# Binder variants against a barstar domain

The target was a Barstar (barnase inhibitor) domain-containing protein.

Target sequence: MKIYSADTWTVEELREQAADAGRRVLVIPAADTKRAVLQTFGEVLDFPEHYGVNLDALNDSLHDFADTVTDDGKEPLTFIWQVPAAFRSDRSFGIICEILQDAESYAGKGLSVITVCL

Starting minibinder sequence: SDEYEAQRANYKILLAYRRLARAVRKAAERLKKKGVRSEAVRIGEELIEEFNEIKAKYPDLSGDPEEVKRDFGKIDKPLREVLAKLEEEEKAAQ

Here is the predicted structure of the unmutated complex.
Amino acid sequence: MKIYSADTWTVEELREQAADAGRRVLVIPAADTKRAVLQTFGEVLDFPEHYGVNLDALNDSLHDFADTVTDDGKEPLTFIWQVPAAFRSDRSFGIICEILQDAESYAGKGLSVITVCL
Amino acid sequence: SDEYEAQRANYKILLAYRRLARAVRKAAERLKKKGVRSEAVRIGEELIEEFNEIKAKYPDLSGDPEEVKRDFGKIDKPLREVLAKLEEEEKAAQ
């Protein structure tokens, strides 16, 4: 998982770069709290109604999502996760990064995650 | 903090068993699509239910890592054995 500063690379530039490489792009908007971040992932990725909005549920839902992307034979997908300073300091930031890296590894070439620190 | 360290430990435990349980579920589903309803398929489905029951005891990566590890450890060998059997049955059904 690659991590950028918004001072160096804008989200728009990163989106264009991924699209130019033939990848689909989804932007996960910035949120300030653990719960808001987890909710935002569920909303953007259209997680099912039983999504528990917790770290375990994120991990499980991302693995289900990764299976869908790899099974469909569609263009590979890039997530661009925007991280505000408030959440960068949150204790859950490190665990969510690990979850995203593990989902990336599980999906292989089908999923890539970019984190942009605002 | 001790809570954060416990969550990280519990994450690693859960990741390992989630991937194993997912492999069992997918193998059983493939066999069922071919009409295979073996003992291994039944046992696989029961172990997936047990995995979910254990997981439900520890919401949001909570719990003492030793207890979490012990509970999931009860299904470690059963999951690995049933996966091997399911893979043998898939090979035979080709």

All structures and outcomes here were computed predictions, and none was checked by experiment.

## The binder's first helix

In the mutant Lys26Asp, an aspartate replaced a lysine of the binder's first helix that had formed a salt bridge with target Asp67. The mutation was predicted to be deleterious, and the starting design remained the parent sequence. The mutant could not be placed reliably on the target. Reversing the charge probably turned an attraction into a repulsion between carboxylates.

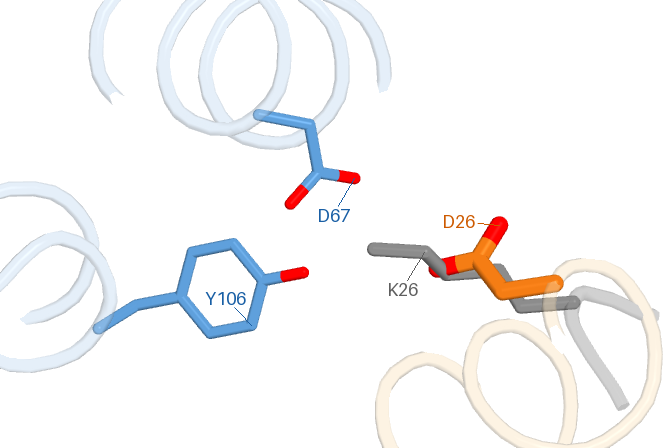
Lys26Asp is shown with target Asp67 and Tyr106, with the old side chain in gray, the new one in orange and target residues in blue. These views use one predicted model apiece and draw its polar contacts as dashes; some don't hold up in repeat predictions, and the text doesn't count them.

Ser1Gln lengthened the binder's N-terminal residue, which had only grazed target Arg91. Its predicted effect was neutral, so it was not carried forward. The glutamine found no lasting partner, perhaps because a flexible side chain at a chain end has little to hold it in place.

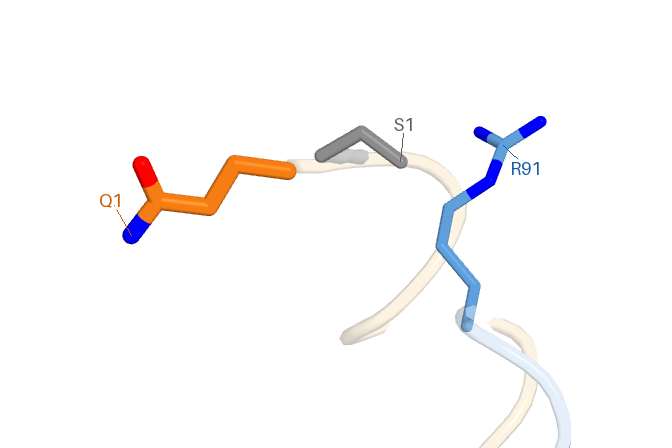
Ser1Gln is shown beside target Arg91.

Arg22Lys kept a positive charge in the first helix but changed the group carrying it. The arginine had formed salt bridges with target Asp60, Asp64 and Asp67, hydrogen-bonded to the backbone of target Asp60, and rested against target His63 and Tyr106. The exchange was predicted to be deleterious and was dropped. No dependable bound arrangement emerged. Arginine's broad guanidinium group can span more acceptors than lysine's amine, and this parent sequence may have relied on that reach.

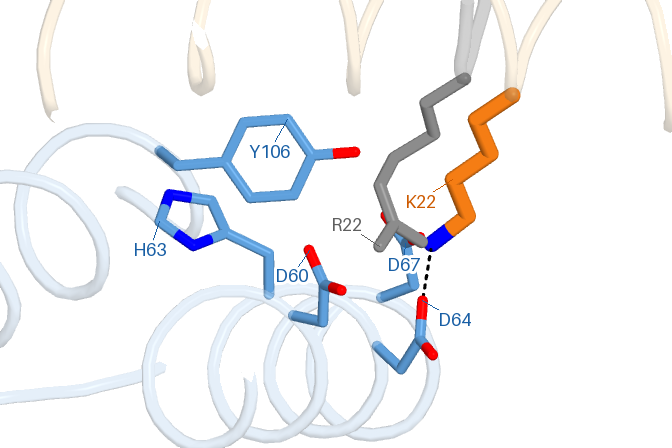
Arg22Lys is shown among target Asp60, His63, Asp64, Asp67 and Tyr106.

One helical turn earlier, Arg18His replaced an arginine that had paired with target Asp56 and Asp60 and hydrogen-bonded to the backbone of Asp56. Predicted to be beneficial, this mutant became the parent sequence. The histidine hydrogen-bonded to target Asp60 and lay against both that residue and target His63.

Other contacts shifted too. Binder Arg19 gained a salt bridge to target Asp102, while binder Tyr11 lost its hydrogen bond to that residue and binder Arg22 released target Asp60. The binder's own Asp60 gained a backbone hydrogen bond to target Asp56, although this brought their negative charges close. A compact ring may have fitted this spot well enough to outweigh the lost salt bridges.

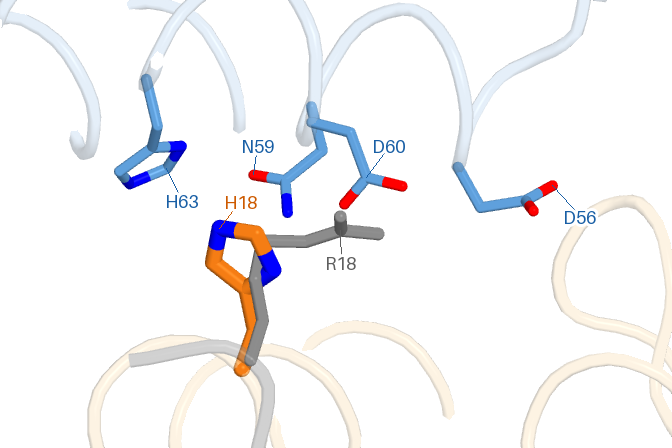
Arg18His is shown with target Asp56, Asn59, Asp60 and His63.

## The binder's loop and the helix face beside it

Tyr11Arg+Asp60Ala altered two parts of the binder at once. Tyr11, in the first helix, had leaned on target Glu98 and Ile99 and hydrogen-bonded to the backbone of Glu98. Binder Asp60, in a loop, had formed a salt bridge with target Lys34, touched target Asn54, and made hydrogen bonds involving the backbone with target Leu55 and Asp56.

The pair was predicted to be strongly deleterious and was discarded. The modelled binder had no well-defined position on the target. A charge beside nonpolar target Ile99 and the loss of the loop's carboxylate were both plausible causes, but this mutant could not separate them.

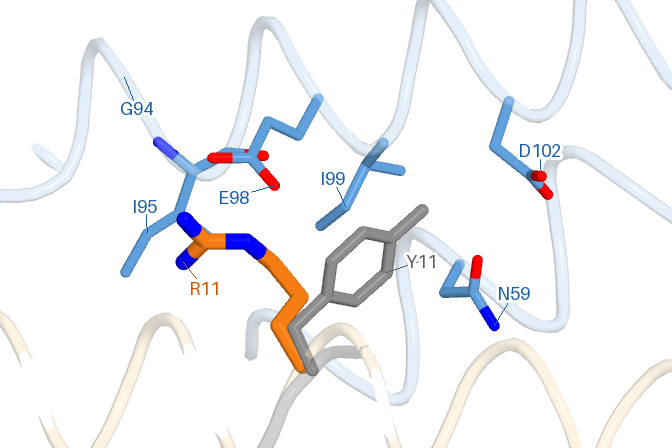
Tyr11Arg, with the variant laid onto the earlier design's pose, is shown near target Asn59, Ile95, Glu98, Ile99 and Asp102.

Asp60Tyr changed the loop aspartate alone, putting an aromatic ring in place of the partner of target Lys34. This was predicted to be strongly deleterious, leaving the parent sequence unchanged. There was no trustworthy complex to inspect. Tyrosine could not supply the negative charge, and it may also have been too bulky to sit near the backbone of target Leu55.

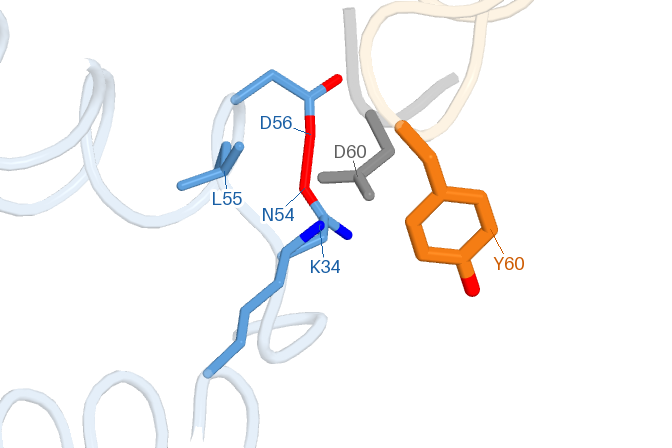
Binder Asp60Tyr is shown with target Lys34, Asn54, Leu55 and Asp56.

With Asp60Met, the same binder position facing target Lys34 and Leu55 received a flexible, unbranched side chain. The prediction was strongly deleterious, and the mutant was set aside with its placement unresolved. Methionine adapts to tight spaces more easily than tyrosine, so missing polar contacts seemed a likelier explanation than bulk alone.

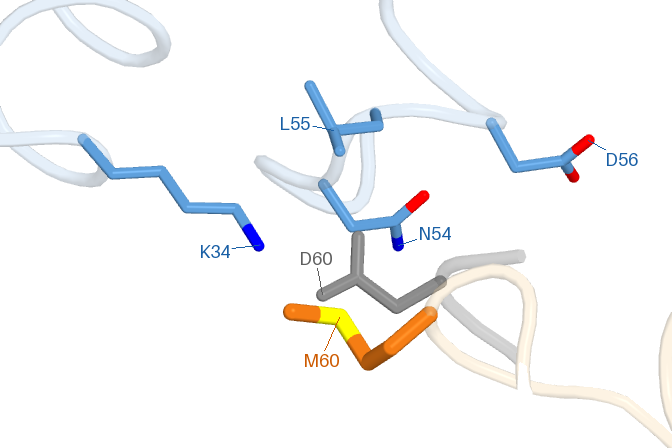
Binder Asp60Met is shown near target Lys34, Asn54, Leu55 and Asp56.

Asp60Pro+Leu61Ile replaced that aspartate together with its loop neighbour, binder Leu61, which had nestled against target Leu55. Together they were predicted to be strongly deleterious, and neither was kept. No reliable new contacts could be assigned. Proline removes both the carboxylate and the backbone amide hydrogen, while isoleucine moves the side-chain branch closer to the backbone. Either could have disturbed the loop, though the single mutants suggested that losing the aspartate would have sufficed.

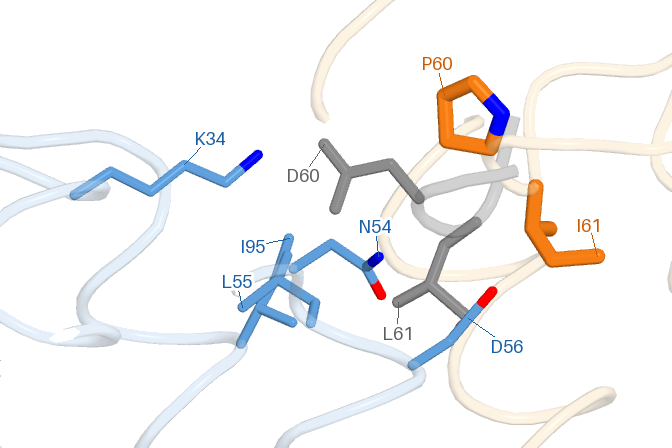
Binder Asp60Pro+Leu61Ile is shown with target Lys34, Asn54, Leu55, Asp56 and Ile95.

Near the beginning of the first helix, Glu3Trp+Tyr4Asn added one aromatic ring and removed another. Binder Glu3 had made no persistent target contact, whereas Tyr4 had lain across target Arg91 and Ile95. The combination was predicted to be strongly deleterious and went no further. The binder's position became uncertain. Small, polar asparagine probably could not cover target Ile95 as tyrosine had, although a penalty from the tryptophan could not be excluded.

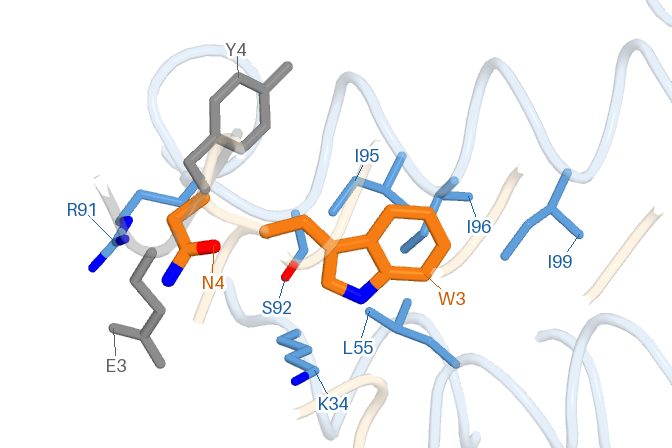
Glu3Trp+Tyr4Asn, laid onto the earlier design's pose, is shown with target residues including Leu55, Arg91, Ser92 and Ile95.

Further along that helix, Arg19Lys replaced an arginine that had touched target Tyr106 and held target Asp102 through a salt bridge and a hydrogen bond to its backbone. The mutation was predicted to be neutral, and the parent sequence kept Arg19. The lysine made no stable target contact, but binder Tyr11 recovered its hydrogen bond to target Asp102, which may have offset the loss.

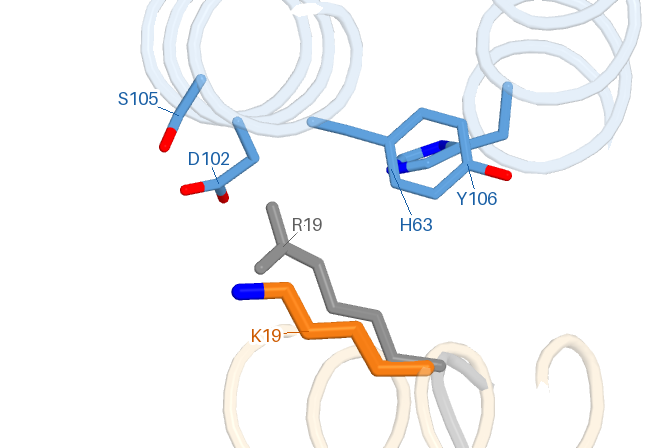
Arg19Lys is shown with target His63, Asp102, Ser105 and Tyr106.

Back in the loop, Asp60Ile put a branched hydrocarbon where the binder's carboxylate had met target Lys34 and the backbone of target Leu55. A strongly deleterious effect was predicted, so the aspartate stayed. The mutant yielded no convincing complex, plausibly because isoleucine left those polar target groups without a partner.

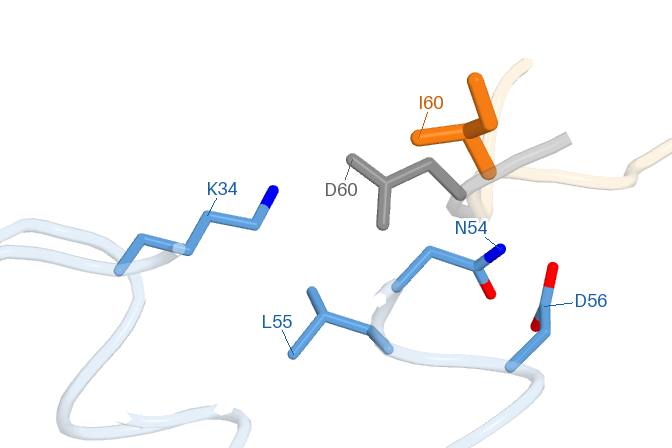
Binder Asp60Ile is shown beside target Lys34, Asn54, Leu55 and Asp56.

Arg22Trp+Leu61Glu involved both helix and loop. In this parent sequence, binder Arg22 had bridged to target Asp64 and Asp67, touched target His63 and hydrogen-bonded to target Tyr106, while binder Leu61 had contacted target Leu55. The double mutation was predicted to be strongly deleterious and was rejected. Its bound geometry could not be established. Tryptophan removed a positive charge from an acidic patch, and glutamate put a charge against a nonpolar side chain, so either or both may have been responsible.

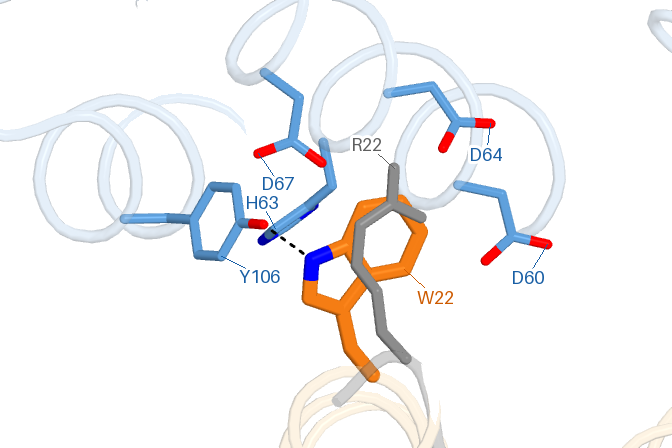
Arg22Trp is shown among target Asp60, His63, Asp64, Asp67 and Tyr106.

Asp60Val gave the binder's loop a nonpolar residue close in size to the aspartate that had paired with target Lys34. It was predicted to be strongly deleterious and was not retained. Once more, no clear binding mode appeared. Since compact, flexible and bulky replacements had fared alike, the carboxylate itself probably mattered, despite its closeness to the like-charged target Asp56.

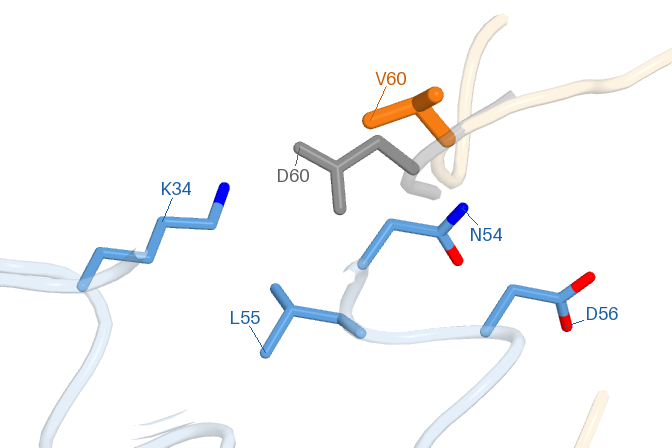
Binder Asp60Val is shown with target Lys34, Asn54, Leu55 and Asp56.

## Side chains facing the target's helices

Arg22Lys was made again, now with His18 in the binder. Here the arginine had contacted target His63, Asp64, Asp67 and Tyr106, but no longer target Asp60. This time the mutation was predicted to be beneficial, and it entered the parent sequence. Lysine kept the salt bridges to target Asp64 and Asp67 and still lay against target His63 and Tyr106, while binder Tyr11 gained a contact with target Asn59.

Once position 22 had stopped reaching target Asp60, lysine could apparently do the remaining work. That could account for its being tolerated here and not earlier, though the contacts did not clearly explain an improvement.

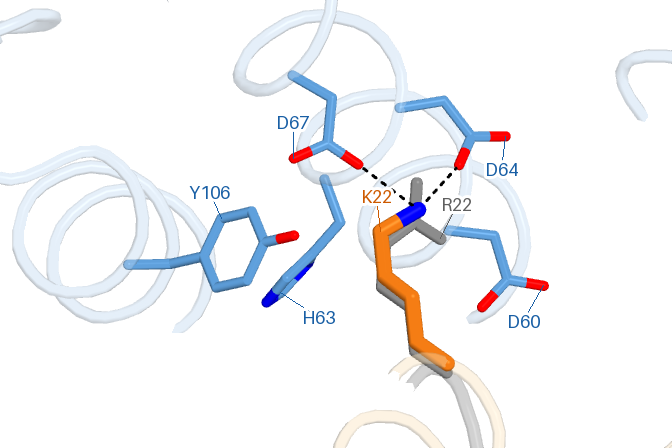
Arg22Lys is shown with target Asp60, His63, Asp64, Asp67 and Tyr106.

Tyr11Leu exchanged an aromatic side chain for a smaller aliphatic one. At this stage the binder's tyrosine had touched target Asn59, Glu98 and Ile99 and hydrogen-bonded to target Asp102. The predicted effect was beneficial, and Leu11 was carried forward. It kept the contacts with target Glu98 and Ile99, which suggested that nonpolar fit mattered more here than the hydroxyl group.

Elsewhere, binder His18 moved its hydrogen bond from target Asp60 to Asn59, and binder Arg8 lost contact with target Ile95. Binder Arg19 and Lys26 gained hydrogen bonds to target Ser105 and Tyr106, respectively. The smaller residue may have let the whole helix settle a little differently.

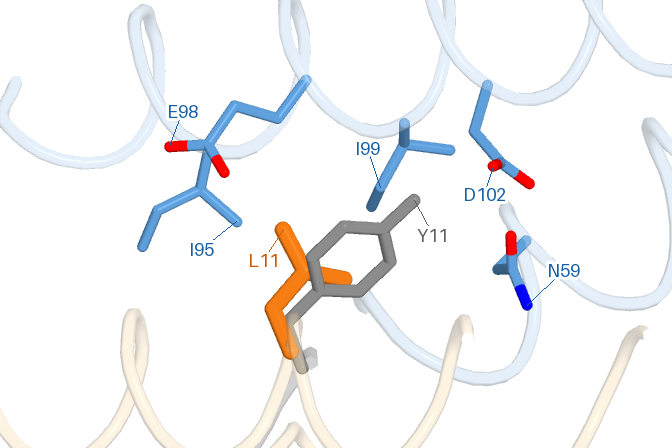
Tyr11Leu is shown with target Asn59, Ile95, Glu98, Ile99 and Asp102.

Lys22Arg+Lys55Arg restored arginine at position 22 and introduced another in the binder's second helix. Lys22 had paired with target Asp64 and Asp67, and Lys55 with target Asp60. This mutant was predicted to be strongly beneficial and became the parent sequence. Arg22 kept its predecessor's salt bridges and regained both the side chain and backbone of target Asp60. Arg55 lay against target Asp56 and Asp60 and formed salt bridges with both. Binder His18 switched its hydrogen bond to target Asp56 and traded contact with target His63 for Asp60.

Guanidinium groups probably suited this cluster of carboxylates because each could link neighbouring acids. Neither mutation was tested alone in this background, so the gain belonged to the pair.

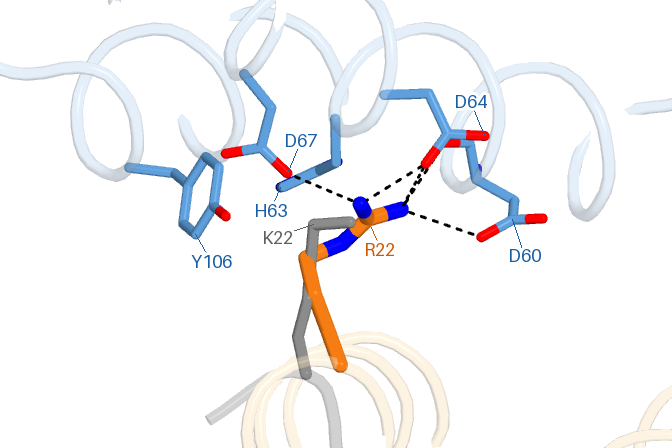
Lys22Arg is shown among target Asp60, His63, Asp64, Asp67 and Tyr106.

Arg19Lys was then repeated in the new parent sequence, where the arginine had again engaged target Asp102 and Tyr106. Now it was predicted to be deleterious, and Arg19 was retained. As before, lysine found no steady partner. Binder Gln7 and Leu11 also lost contact with target Ile95, and binder Ser1 lost a hydrogen bond to target Arg91, although binder Leu14 gained contact with target Asp56. Unlike the earlier tyrosine, Leu11 had no hydroxyl to offer target Asp102, which may explain why a once neutral mutation carried a cost.

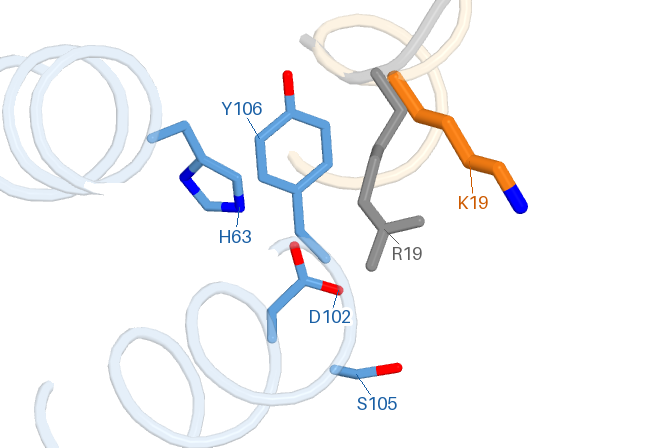
Arg19Lys is shown near target His63, Asp102, Ser105 and Tyr106.

Leu61Gly removed the binder loop side chain that had rested on target Leu55 and Asp56. The mutation was predicted to be strongly deleterious, and the parent sequence stood. Glycine made no lasting target contact. Binder Leu11 slipped away from target Glu98, and binder His18 exchanged its hydrogen bond to target Asp56 for bonds to target Asn59 and Asp60. Lost nonpolar contact and a more flexible loop probably both contributed.

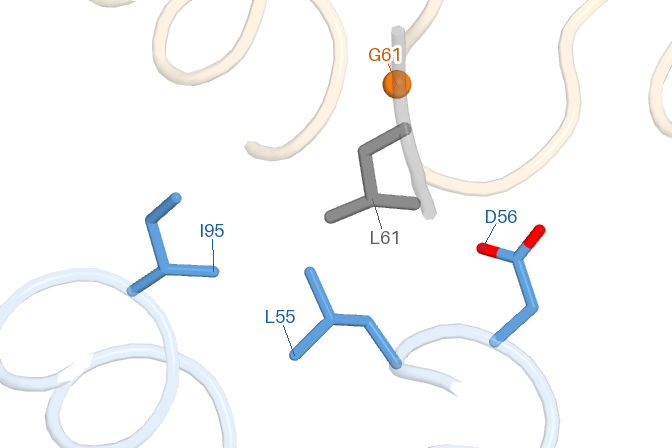
Leu61Gly is shown with target Leu55, Asp56 and Ile95.

## The interface as a whole

The best design overall was the Lys22Arg+Lys55Arg mutant. Because position 22 had returned to arginine, it differed from the start by Tyr11Leu+Arg18His+Lys55Arg. Its interface was modelled with confidence, and the combined changes were predicted to be strongly beneficial relative to the starting design.

Final binder sequence: SDEYEAQRANLKILLAYHRLARAVRKAAERLKKKGVRSEAVRIGEELIEEFNEIRAKYPDLSGDPEEVKRDFGKIDKPLREVLAKLEEEEKAAQ

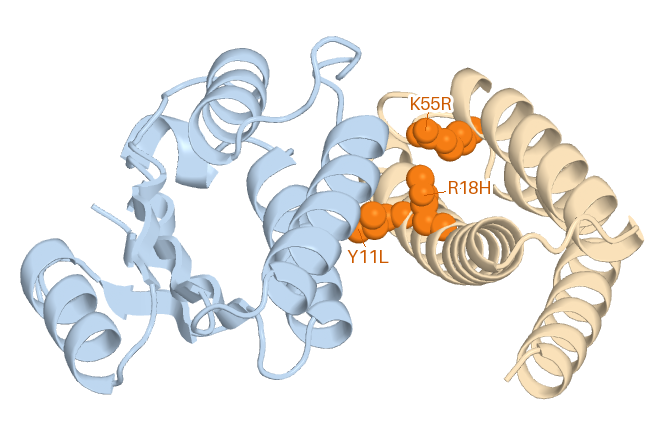
The whole final complex is shown with the target in pale blue, the binder in pale orange and the side chains that differ from the start as orange spheres.

The predictions favored a binder that met the target's acidic stretch of Asp56, Asp60, Asp64 and Asp67 with positive side chains, here Arg22, Arg25, Lys26 and Arg55. More charge was not always preferred, since a compact histidine suited binder position 18 better than arginine. Binder Arg8 and Arg19 paired with target Glu98 and Asp102, while Tyr4 and Leu11 provided nonpolar cover for the patch formed by target Ile95 and Ile99. In the binder's loop, the predictions favored aspartate at position 60, facing target Lys34 and the backbone of Leu55, with a hydrophobic leucine beside it at 61.

The changes they disfavored were uncharged replacements for binder Asp60, removal of the Leu61 side chain and an acid at position 26. Losing the ring at position 4 was also suspect, though tested only in a pair. The choice between lysine and arginine at positions 19 and 22 depended on the surrounding sequence, and the best predicted interface had arginine at both.